# Reshaping a minibinder against a DUF6916 protein

The surface this binder covers is a stretch of beta strands and adjoining loops on a DUF6916 domain-containing protein from Roseovarius. It mixes hydrophobic side chains with small polar ones and exposed backbone. The binder is a helical miniprotein of 74 residues.

Target sequence, possibly one domain of the protein: MKLTAALFEPHVGEDIIVHLDDGTPFPLKLENVNRATGPTAQGPDTDAADCTVFSLGLAGPPQPVIKALTYPMTLPGHDPIHLFISPHAQDDDATYYNIAVT

Starting binder: SLKIMKEKIKAKLKALIEKSSDEDSEEYIQLRKHAKEVLDSVDDVDVDSDNEKYFKFLETIVKNFTFYYDLLQQ

Folding the sequences together gives this model.
Amino acid sequence: MKLTAALFEPHVGEDIIVHLDDGTPFPLKLENVNRATGPTAQGPDTDAADCTVFSLGLAGPPQPVIKALTYPMTLPGHDPIHLFISPHAQDDDATYYNIAVT
Amino acid sequence: SLKIMKEKIKAKLKALIEKSSDEDSEEYIQLRKHAKEVLDSVDDVDVDSDNEKYFKFLETIVKNFTFYYDLLQQ
Repeated sequence: MKLTAALFEPHVGEDIIVHLDDGTPFPLKLENVNRATGPTAQGPDTDAADCTVFSLGLAGPPQPVIKALTYPMTLPGHDPIHLFISPHAQDDDATYYNIAVT
Repeated sequence: SLKIMKEKIKAKLKALIEKSSDEDSEEYIQLRKHAKEVLDSVDDVDVDSDNEKYFKFLETIVKNFTFYYDLLQQ
């Protein structure tokens, strides 16, 4: 299945459940979807519904910090997907994660 | 300029791969794997104003990888 930005955009403000290696559900709040463009990085790139190059910004508690790995994650109404999640910033309130889809 | 941006992206990715090359933990293995994937992607993209958003997207990814590398060193 080819992932698109439009799949995630309705869920901004909601939790995505990341399933850790031990089976622990780890909720991360989807804060933003950032669409990108490029001649080779976007499929049918003139159609907003088909944007295939994008990033997700997510927030979790300040601790624990989950390792940068590929995790199964659950998006409501969809089969589990597997995406690489990496922490990219941290403050007193949260650790922030990024998923880049290329 | 975009040419300078492209070359900086490539240089940072190569440096991340090299300085983590002796590390065997899964965190470093995954970092190198994904850095190499981005490095291969950036090589394929022409320096062209139509690609500016794509290079800025990759620059953000490189900043994220650099942050994570620094976190692992703590």

At the outset, the binder's second helix lies against target Lys67, Leu69 and Phe84. Its third helix runs from target Ala36 and Val53, past Ser55, Ala100 and Asn98, to Pro87 and His88.

Every structure and outcome here is a model's prediction, untested by experiment. Each mutant is built from and compared with the reference, the best design so far. Replacements are always in the binder.

## Glutamate 26 to methionine, tyrosine 54 to methionine, phenylalanine 67 to threonine

These replacements leave the modelled interface about level. Binder Met26 rests on target Leu69, as the glutamate does. Binder Met54 trades target Gly38 for packing and a backbone hydrogen bond with Ala36, while binder Thr67 keeps target His88 but gives up Pro87 and Ala89. The binder also shifts, and gains and losses may cancel. The starting design remains the reference.

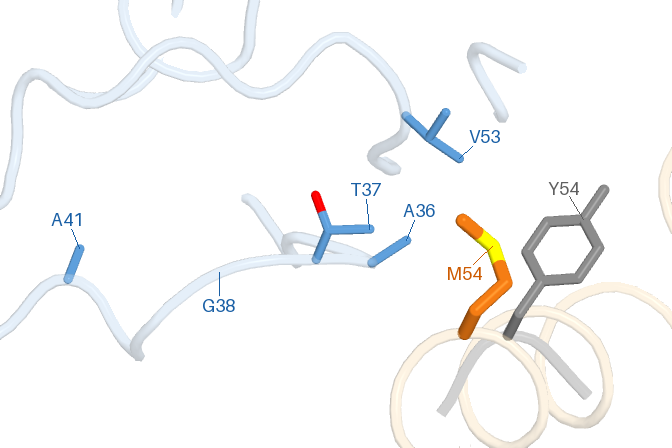
Tyrosine 54 to methionine, with the old side chain in gray, the new one in orange, and target residues including Ala36, Gly38 and Val53 in blue. Throughout, dashed lines are the polar contacts of just the one model drawn; some don't hold up in repeat predictions, and the text doesn't count them.

## Phenylalanine 57 to tryptophan

The modelled interface improves with this replacement. The binder's phenylalanine sits among target Ala36, Val53, Phe54, Ser55, Ala100 and Thr102. Tryptophan keeps that packing and adds hydrogen bonds to target Ser55 and the backbone of target Asn34. Its larger ring carries an NH donor, which probably suits a site with a hydrophobic floor and polar edges. Binder Lys53 also reaches the target's Ala36 to Gly38 loop. This mutant becomes the reference.

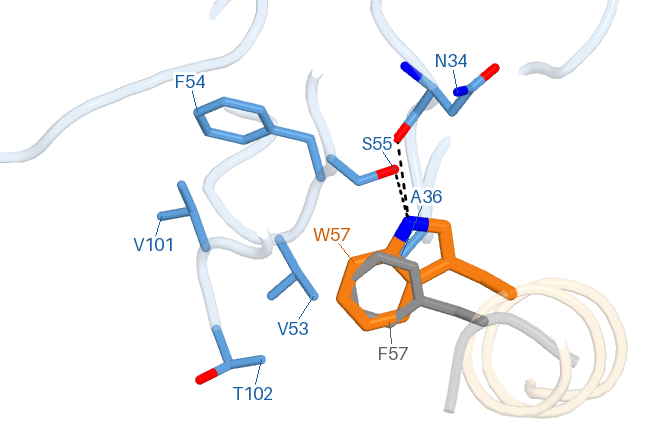
Phenylalanine 57 to tryptophan, beside target Asn34, Ala36, Val53 and Ser55.

## Histidine 34 to glutamine

Glutamine here makes little difference to the modelled interface. It lies against target Phe84 just as the histidine does, suggesting that this contact needs no ring on the binder's side. Binder Lys53 loses its hydrogen bonds to the backbone of target Gly38 and Pro39 without evident cost. Histidine stays.

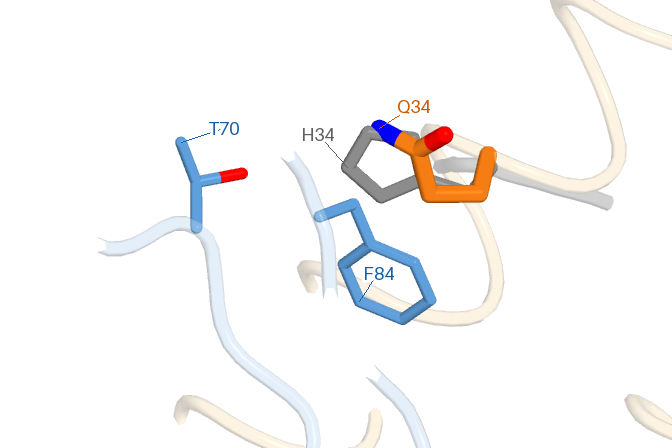
Histidine 34 to glutamine, near target Thr70 and Phe84.

## Tyrosine 68 to alanine

With alanine, the modelled interface improves greatly. The binder's tyrosine packs against target Ala68 and Pro87 and hydrogen-bonds to the former's backbone, whereas alanine only grazes target Ser86 and Pro87. The gains appear on the second helix: binder Gln30 bonds to target Thr70, and binder Leu31 settles against target Ala68 and Phe84. The bulky ring may have been holding that helix away, despite its own respectable contacts. Alanine is carried forward.

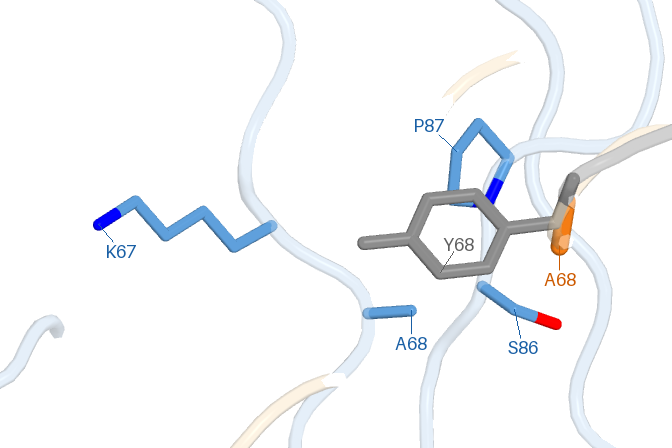
Tyrosine 68 to alanine, with target Lys67, Ala68, Ser86 and Pro87.

## Histidine 34 to asparagine

The modelled interface holds steady in this mutant. The shorter asparagine still reaches target Phe84, so the position again appears tolerant of a polar amide. Binder Leu31 slips off target Ala68 with no clear penalty. The reference is unchanged.

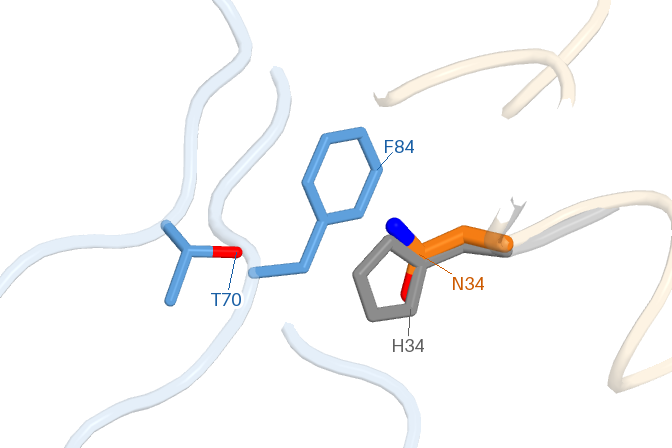
Histidine 34 to asparagine, near target Thr70 and Phe84.

## Leucine 71 to isoleucine

On this replacement the modelled interface deteriorates. Both isomers pack against target Pro87, although isoleucine branches closer to the backbone. Binder Leu31 loses target Ala68, but that also happens harmlessly in the previous mutant, so the contacts do not explain the decline. Leucine is retained.

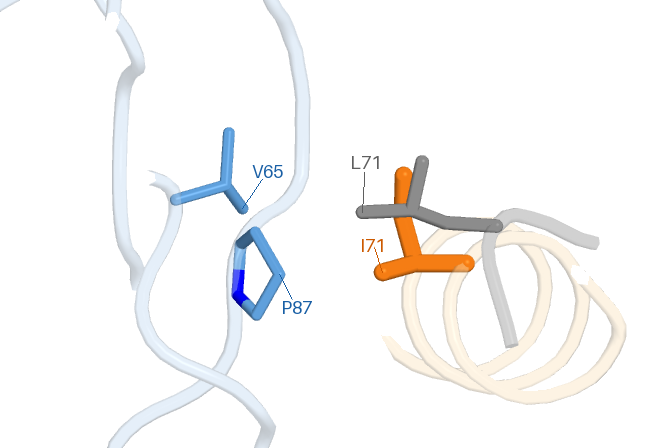
Leucine 71 to isoleucine, beside target Val65 and Pro87.

## Tryptophan 57 to phenylalanine

The modelled interface deteriorates when phenylalanine returns. The smaller ring still covers target Ala36, Val53, Phe54 and Ser55, but no longer reaches Asn34 or Thr102, and it cannot make the hydrogen bonds to Ser55 and the Asn34 backbone. This reversal supports the idea that tryptophan's size and polarity suit the site. The reference keeps it.

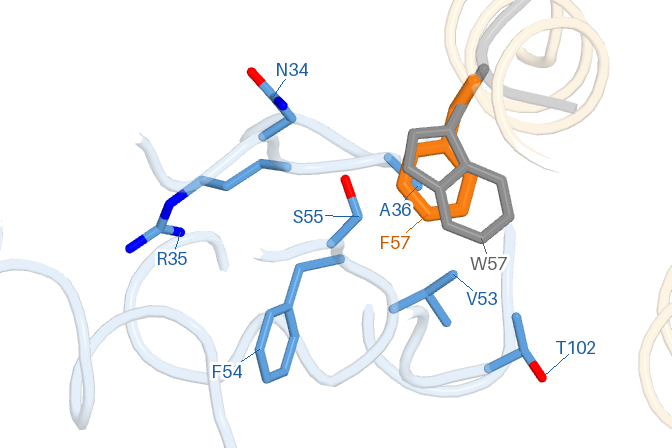
Tryptophan 57 to phenylalanine, among target Asn34, Val53, Ser55 and Thr102.

## Glutamate 27 to glycine

Here the modelled interface deteriorates sharply. The binder's glutamate lies along target Lys67 and forms a salt bridge with it; glycine merely brushes target Ala68 and Leu69. Glycine also tends to destabilize helices, so lost packing, lost charge and a looser second helix could all contribute. The mutant is discarded.

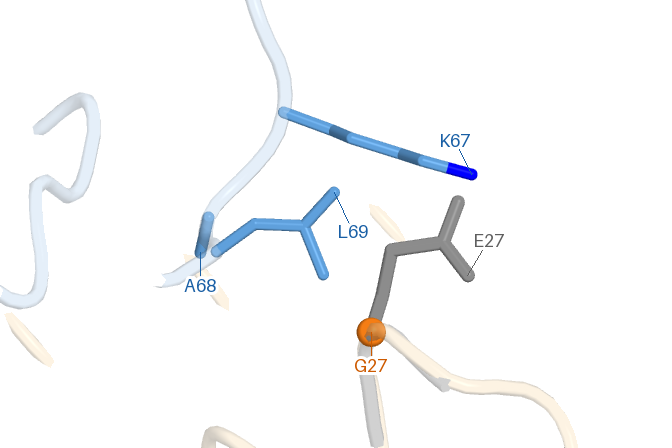
Glutamate 27 to glycine, facing target Lys67, Ala68 and Leu69.

## Lysine 53 to leucine, asparagine 64 to threonine

Together these leave the modelled interface much as it is. Binder Leu53 keeps target Thr37 but loses Ala36 and the lysine's hydrogen bonds to the loop backbone. Binder Thr64 still packs on target His88 and Asn98 and bonds to His88, but drops the bond to Asn98. Those lost bonds seem dispensable in this setting, though neither replacement is adopted.

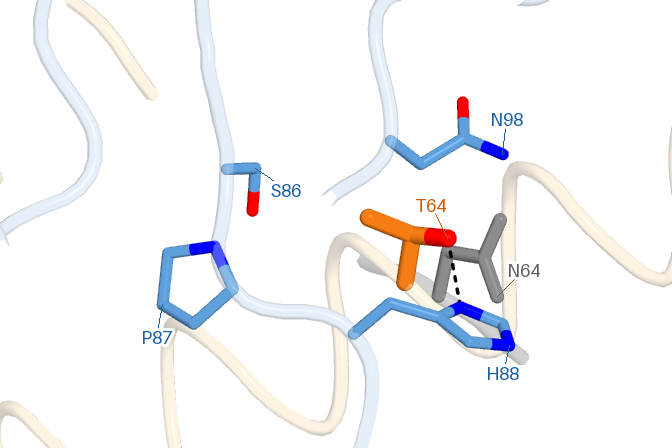
Asparagine 64 to threonine, with target Pro87, His88 and Asn98.

## Isoleucine 61 to phenylalanine, phenylalanine 65 to leucine

This pair makes the modelled interface deteriorate. Binder Phe61 meets target Ala100 as isoleucine does, and position 65 only skims target Phe84 with either side chain. Binder Leu31 loses target Ala68 and Phe84, but does so in the previous, neutral mutant too. Crowding at 61 or disturbed packing between the helices is possible, yet the contacts offer no clear cause. The reference stands.

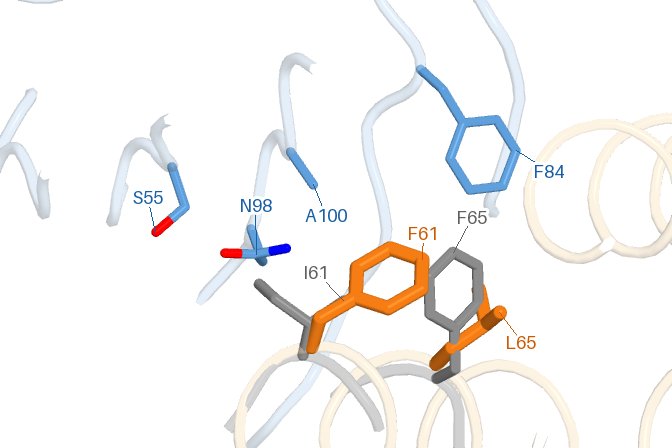
Isoleucine 61 to phenylalanine and phenylalanine 65 to leucine, near target Ser55, Phe84, Asn98 and Ala100.

## Isoleucine 61 to glutamine, phenylalanine 67 to glycine

The modelled interface improves under these replacements. Binder Gln61 exchanges hydrophobic contact with target Ala100 for hydrogen bonds to Ser55 and Asn98, polar neighbors that an amide can plausibly satisfy. Binder Gly67 abandons nearly all the ring's packing on target Pro87, His88 and Ala89, while binder Leu71 gains His88. The salt bridge from binder Glu27 to target Lys67 disappears, so it is apparently not essential. Neither replacement can be credited alone, and both enter the reference.

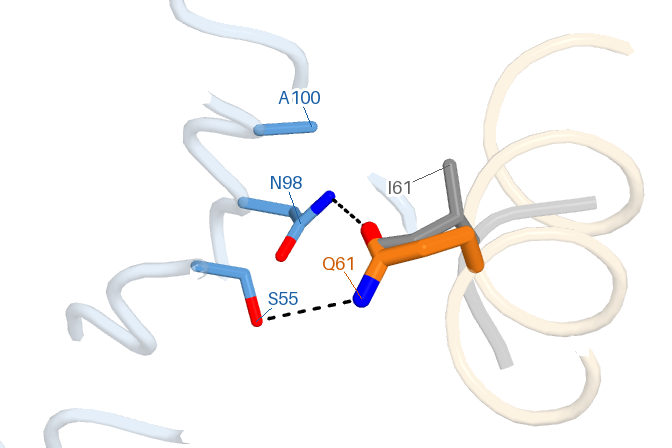
Isoleucine 61 to glutamine, with target Ser55, Asn98 and Ala100.

## Lysine 53 to glycine

Removing this side chain has no clear effect on the modelled interface. The binder's lysine packs on target Ala36 and Thr37, while glycine hardly reaches Thr37. Binder Tyr54 also loosens from this loop, but binder Val45 and Asn51 pick up target Thr40 and Pro39, respectively. The loop seems able to accept different arrangements. Lysine remains.

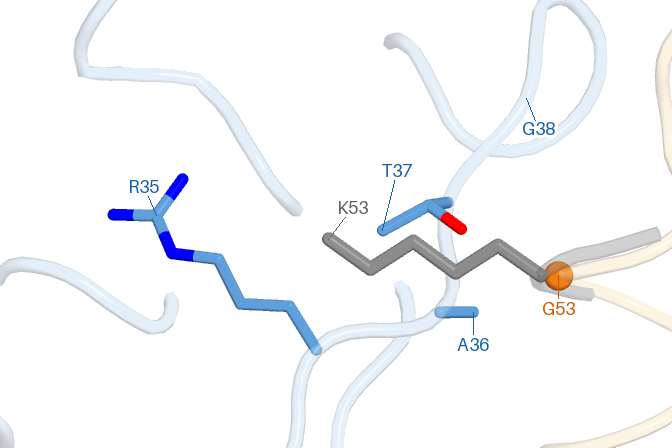
Lysine 53 to glycine, beside target Arg35, Ala36, Thr37 and Gly38.

## Glutamine 61 to glutamate, leucine 71 to phenylalanine

In this mutant the modelled interface deteriorates. Binder Glu61 still hydrogen-bonds to target Ser55 and Asn98, and binder Phe71 extends the leucine's packing to target Val65 and Gln90. Broader contact is evidently no guarantee of a better result. Partly burying a charge between neutral partners may be costly, or the ring may fit awkwardly; the pairing cannot separate these possibilities. Neither replacement is kept.

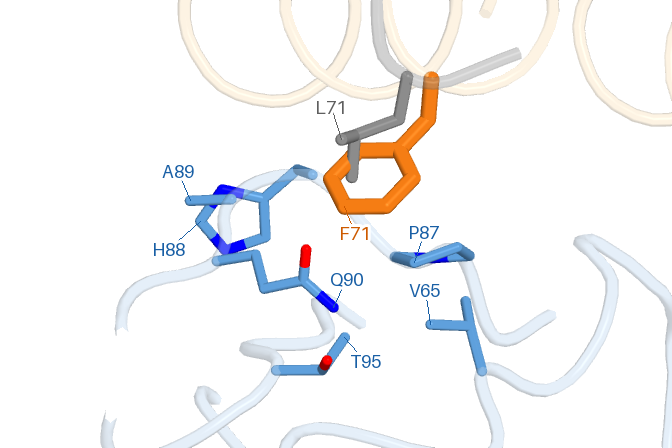
Leucine 71 to phenylalanine, near target Val65, Pro87, His88, Ala89 and Gln90.

## Glutamine 30 to isoleucine

The modelled interface deteriorates greatly with isoleucine. Both side chains pack against target Phe84, but only glutamine hydrogen-bonds to target Thr70. A hydrophobic replacement may leave that polar partner covered yet unsatisfied, which suggests that the bond helps position the second helix. Glutamine stays in the reference.

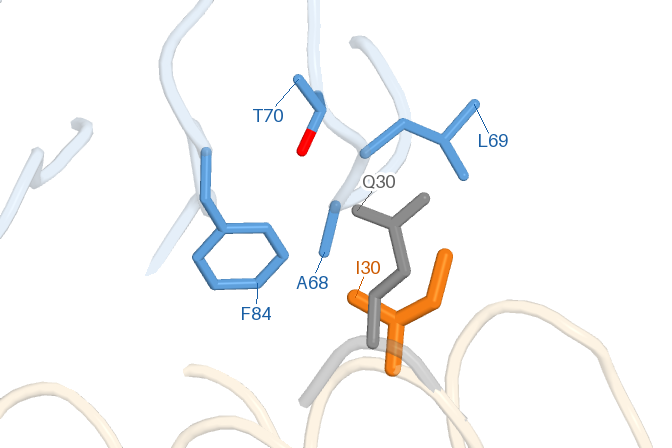
Glutamine 30 to isoleucine, with target Leu69, Thr70 and Phe84.

## Leucine 31 to tyrosine, alanine 68 to glycine

With both replacements, the modelled interface deteriorates severely. Binder Leu31 packs on target Ala68 and Phe84, whereas tyrosine makes only glancing contact with Phe84. Binder Gly68, like the alanine, sits lightly by target Pro87 and His88. The tyrosine may be too large to seat, or another glycine beside binder Gly67 may weaken the third helix. Blame cannot be divided, and both are dropped.

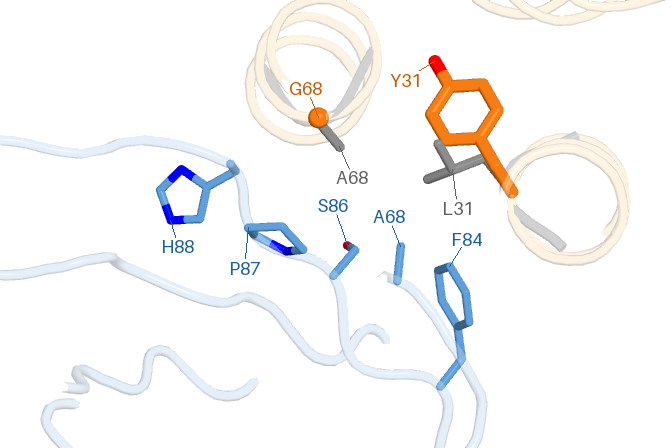
Leucine 31 to tyrosine and alanine 68 to glycine, near target Ala68, Phe84, Pro87 and His88.

## Histidine 34 to asparagine, with glutamine 61 and glycine 67 in place

On the current reference, this replacement leaves the modelled interface essentially unchanged. Asparagine again takes over the histidine's contact with target Phe84. Binder Glu27 gains packing and a hydrogen bond to the backbone of target Ala68, without a detectable benefit. The reference keeps histidine.

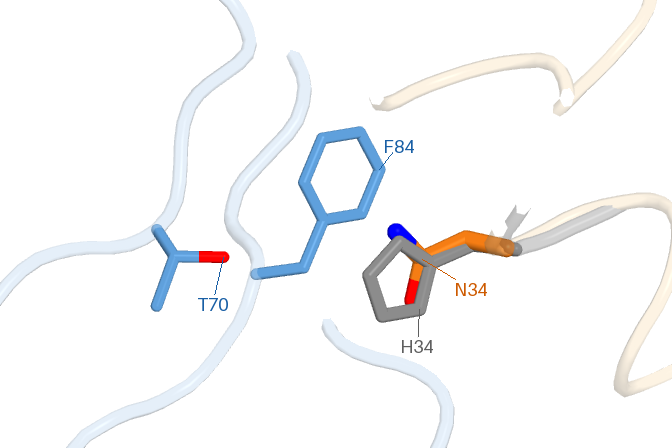
Histidine 34 to asparagine, alongside target Thr70 and Phe84.

## Serine 41 to leucine

The modelled interface neither improves nor deteriorates appreciably. The binder's serine has no lasting target contact, while the longer leucine reaches target Thr102. The salt bridge to target Lys67 returns, but binder Leu31, Lys53 and Tyr54 each give up some packing, perhaps offsetting the gains. The mutant is not carried forward.

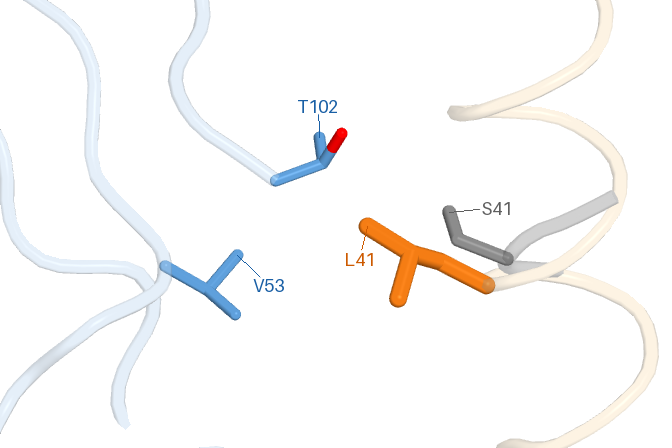
Serine 41 to leucine, near target Val53 and Thr102.

## Histidine 34 to asparagine, serine 41 to leucine, leucine 71 to isoleucine

When these are combined, the modelled interface improves. Binder Asn34 keeps target Phe84 and now hydrogen-bonds to the backbone of target Ala100. Binder Leu41 and Glu37 both pack on target Thr102, and binder Ile71 holds target Pro87 and His88 while releasing Ala89.

Alone, the first two replacements are neutral, and the third is harmful on an earlier reference. Together they may seat the second helix better against the end of the target chain, though no single one earns the credit. All three join the reference.

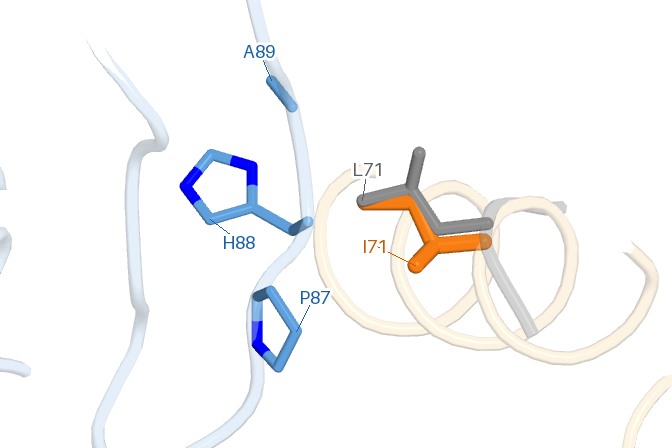
Leucine 71 to isoleucine, beside target Pro87, His88 and Ala89.

## Asparagine 34 to glutamine, tryptophan 57 to phenylalanine

After these replacements the modelled interface deteriorates. Binder Gln34 retains target Phe84 but loses the bond to the Ala100 backbone. Binder Phe57 preserves the tryptophan's packing but lacks its bonds to target Ser55 and the backbone of target Asn34. New contacts with target Pro39 and Thr40 do not compensate. The decline agrees with the earlier reversal at 57, although position 34 may contribute. The reference stands.

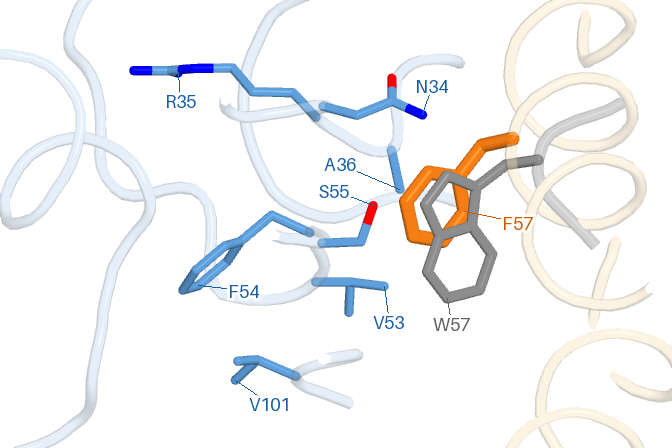
Tryptophan 57 to phenylalanine, among target Asn34, Arg35, Val53 and Ser55.

## The final design

The best design overall is this last reference, whose modelled interface is greatly improved over the start and is predicted with confidence. It carries Asn34, Leu41, Trp57, Gln61, Gly67, Ala68 and Ile71.

Final binder: SLKIMKEKIKAKLKALIEKSSDEDSEEYIQLRKNAKEVLDLVDDVDVDSDNEKYFKWLETQVKNFTGAYDILQQ

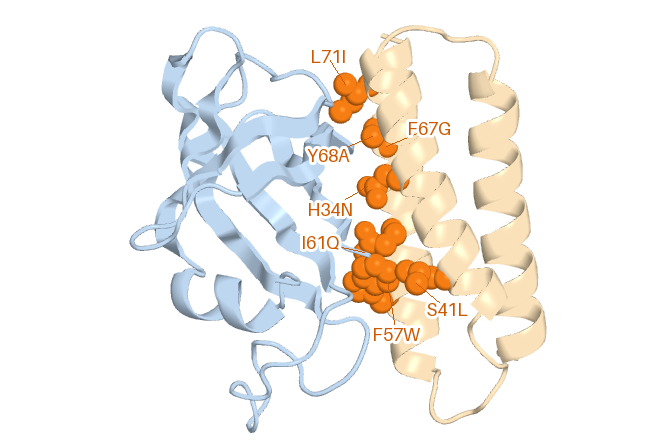
The final complex, with the target in pale blue, the binder in pale orange and side chains that differ from the start as orange spheres.

## What this target wants from a binder

On the binder's third helix, the predictions favor tryptophan at 57, covering target Ala36 and Val53 while bonding to Ser55 and the Asn34 backbone. They favor alanine over tyrosine at 68, apparently to let the other helix approach. Glutamine at 61, facing target Ser55 and Asn98, is favored in company with glycine at 67. A small polar residue at binder position 64 and an aliphatic one at 71 cover the region around target His88.

On the second helix, the predictions favor glutamine at 30 for target Thr70, and glutamate over glycine at 27, even though its salt bridge comes and goes. Binder Leu31 lies against target Phe84. Binder Asn34 and Leu41 reach target Ala100 and Thr102, but show a benefit only in combination with Ile71. Binder position 53 is comparatively permissive.

The clearest replacements to avoid are isoleucine at 30, glycine at 27, phenylalanine at 57 and tyrosine at 68. New aromatic rings at 31, 61 and 71 also accompany poorer predictions, though always alongside another replacement. Overall, the modelled surface favors well-placed hydrogen bonds with room for both helices to settle, and extra bulk is no reliable gain.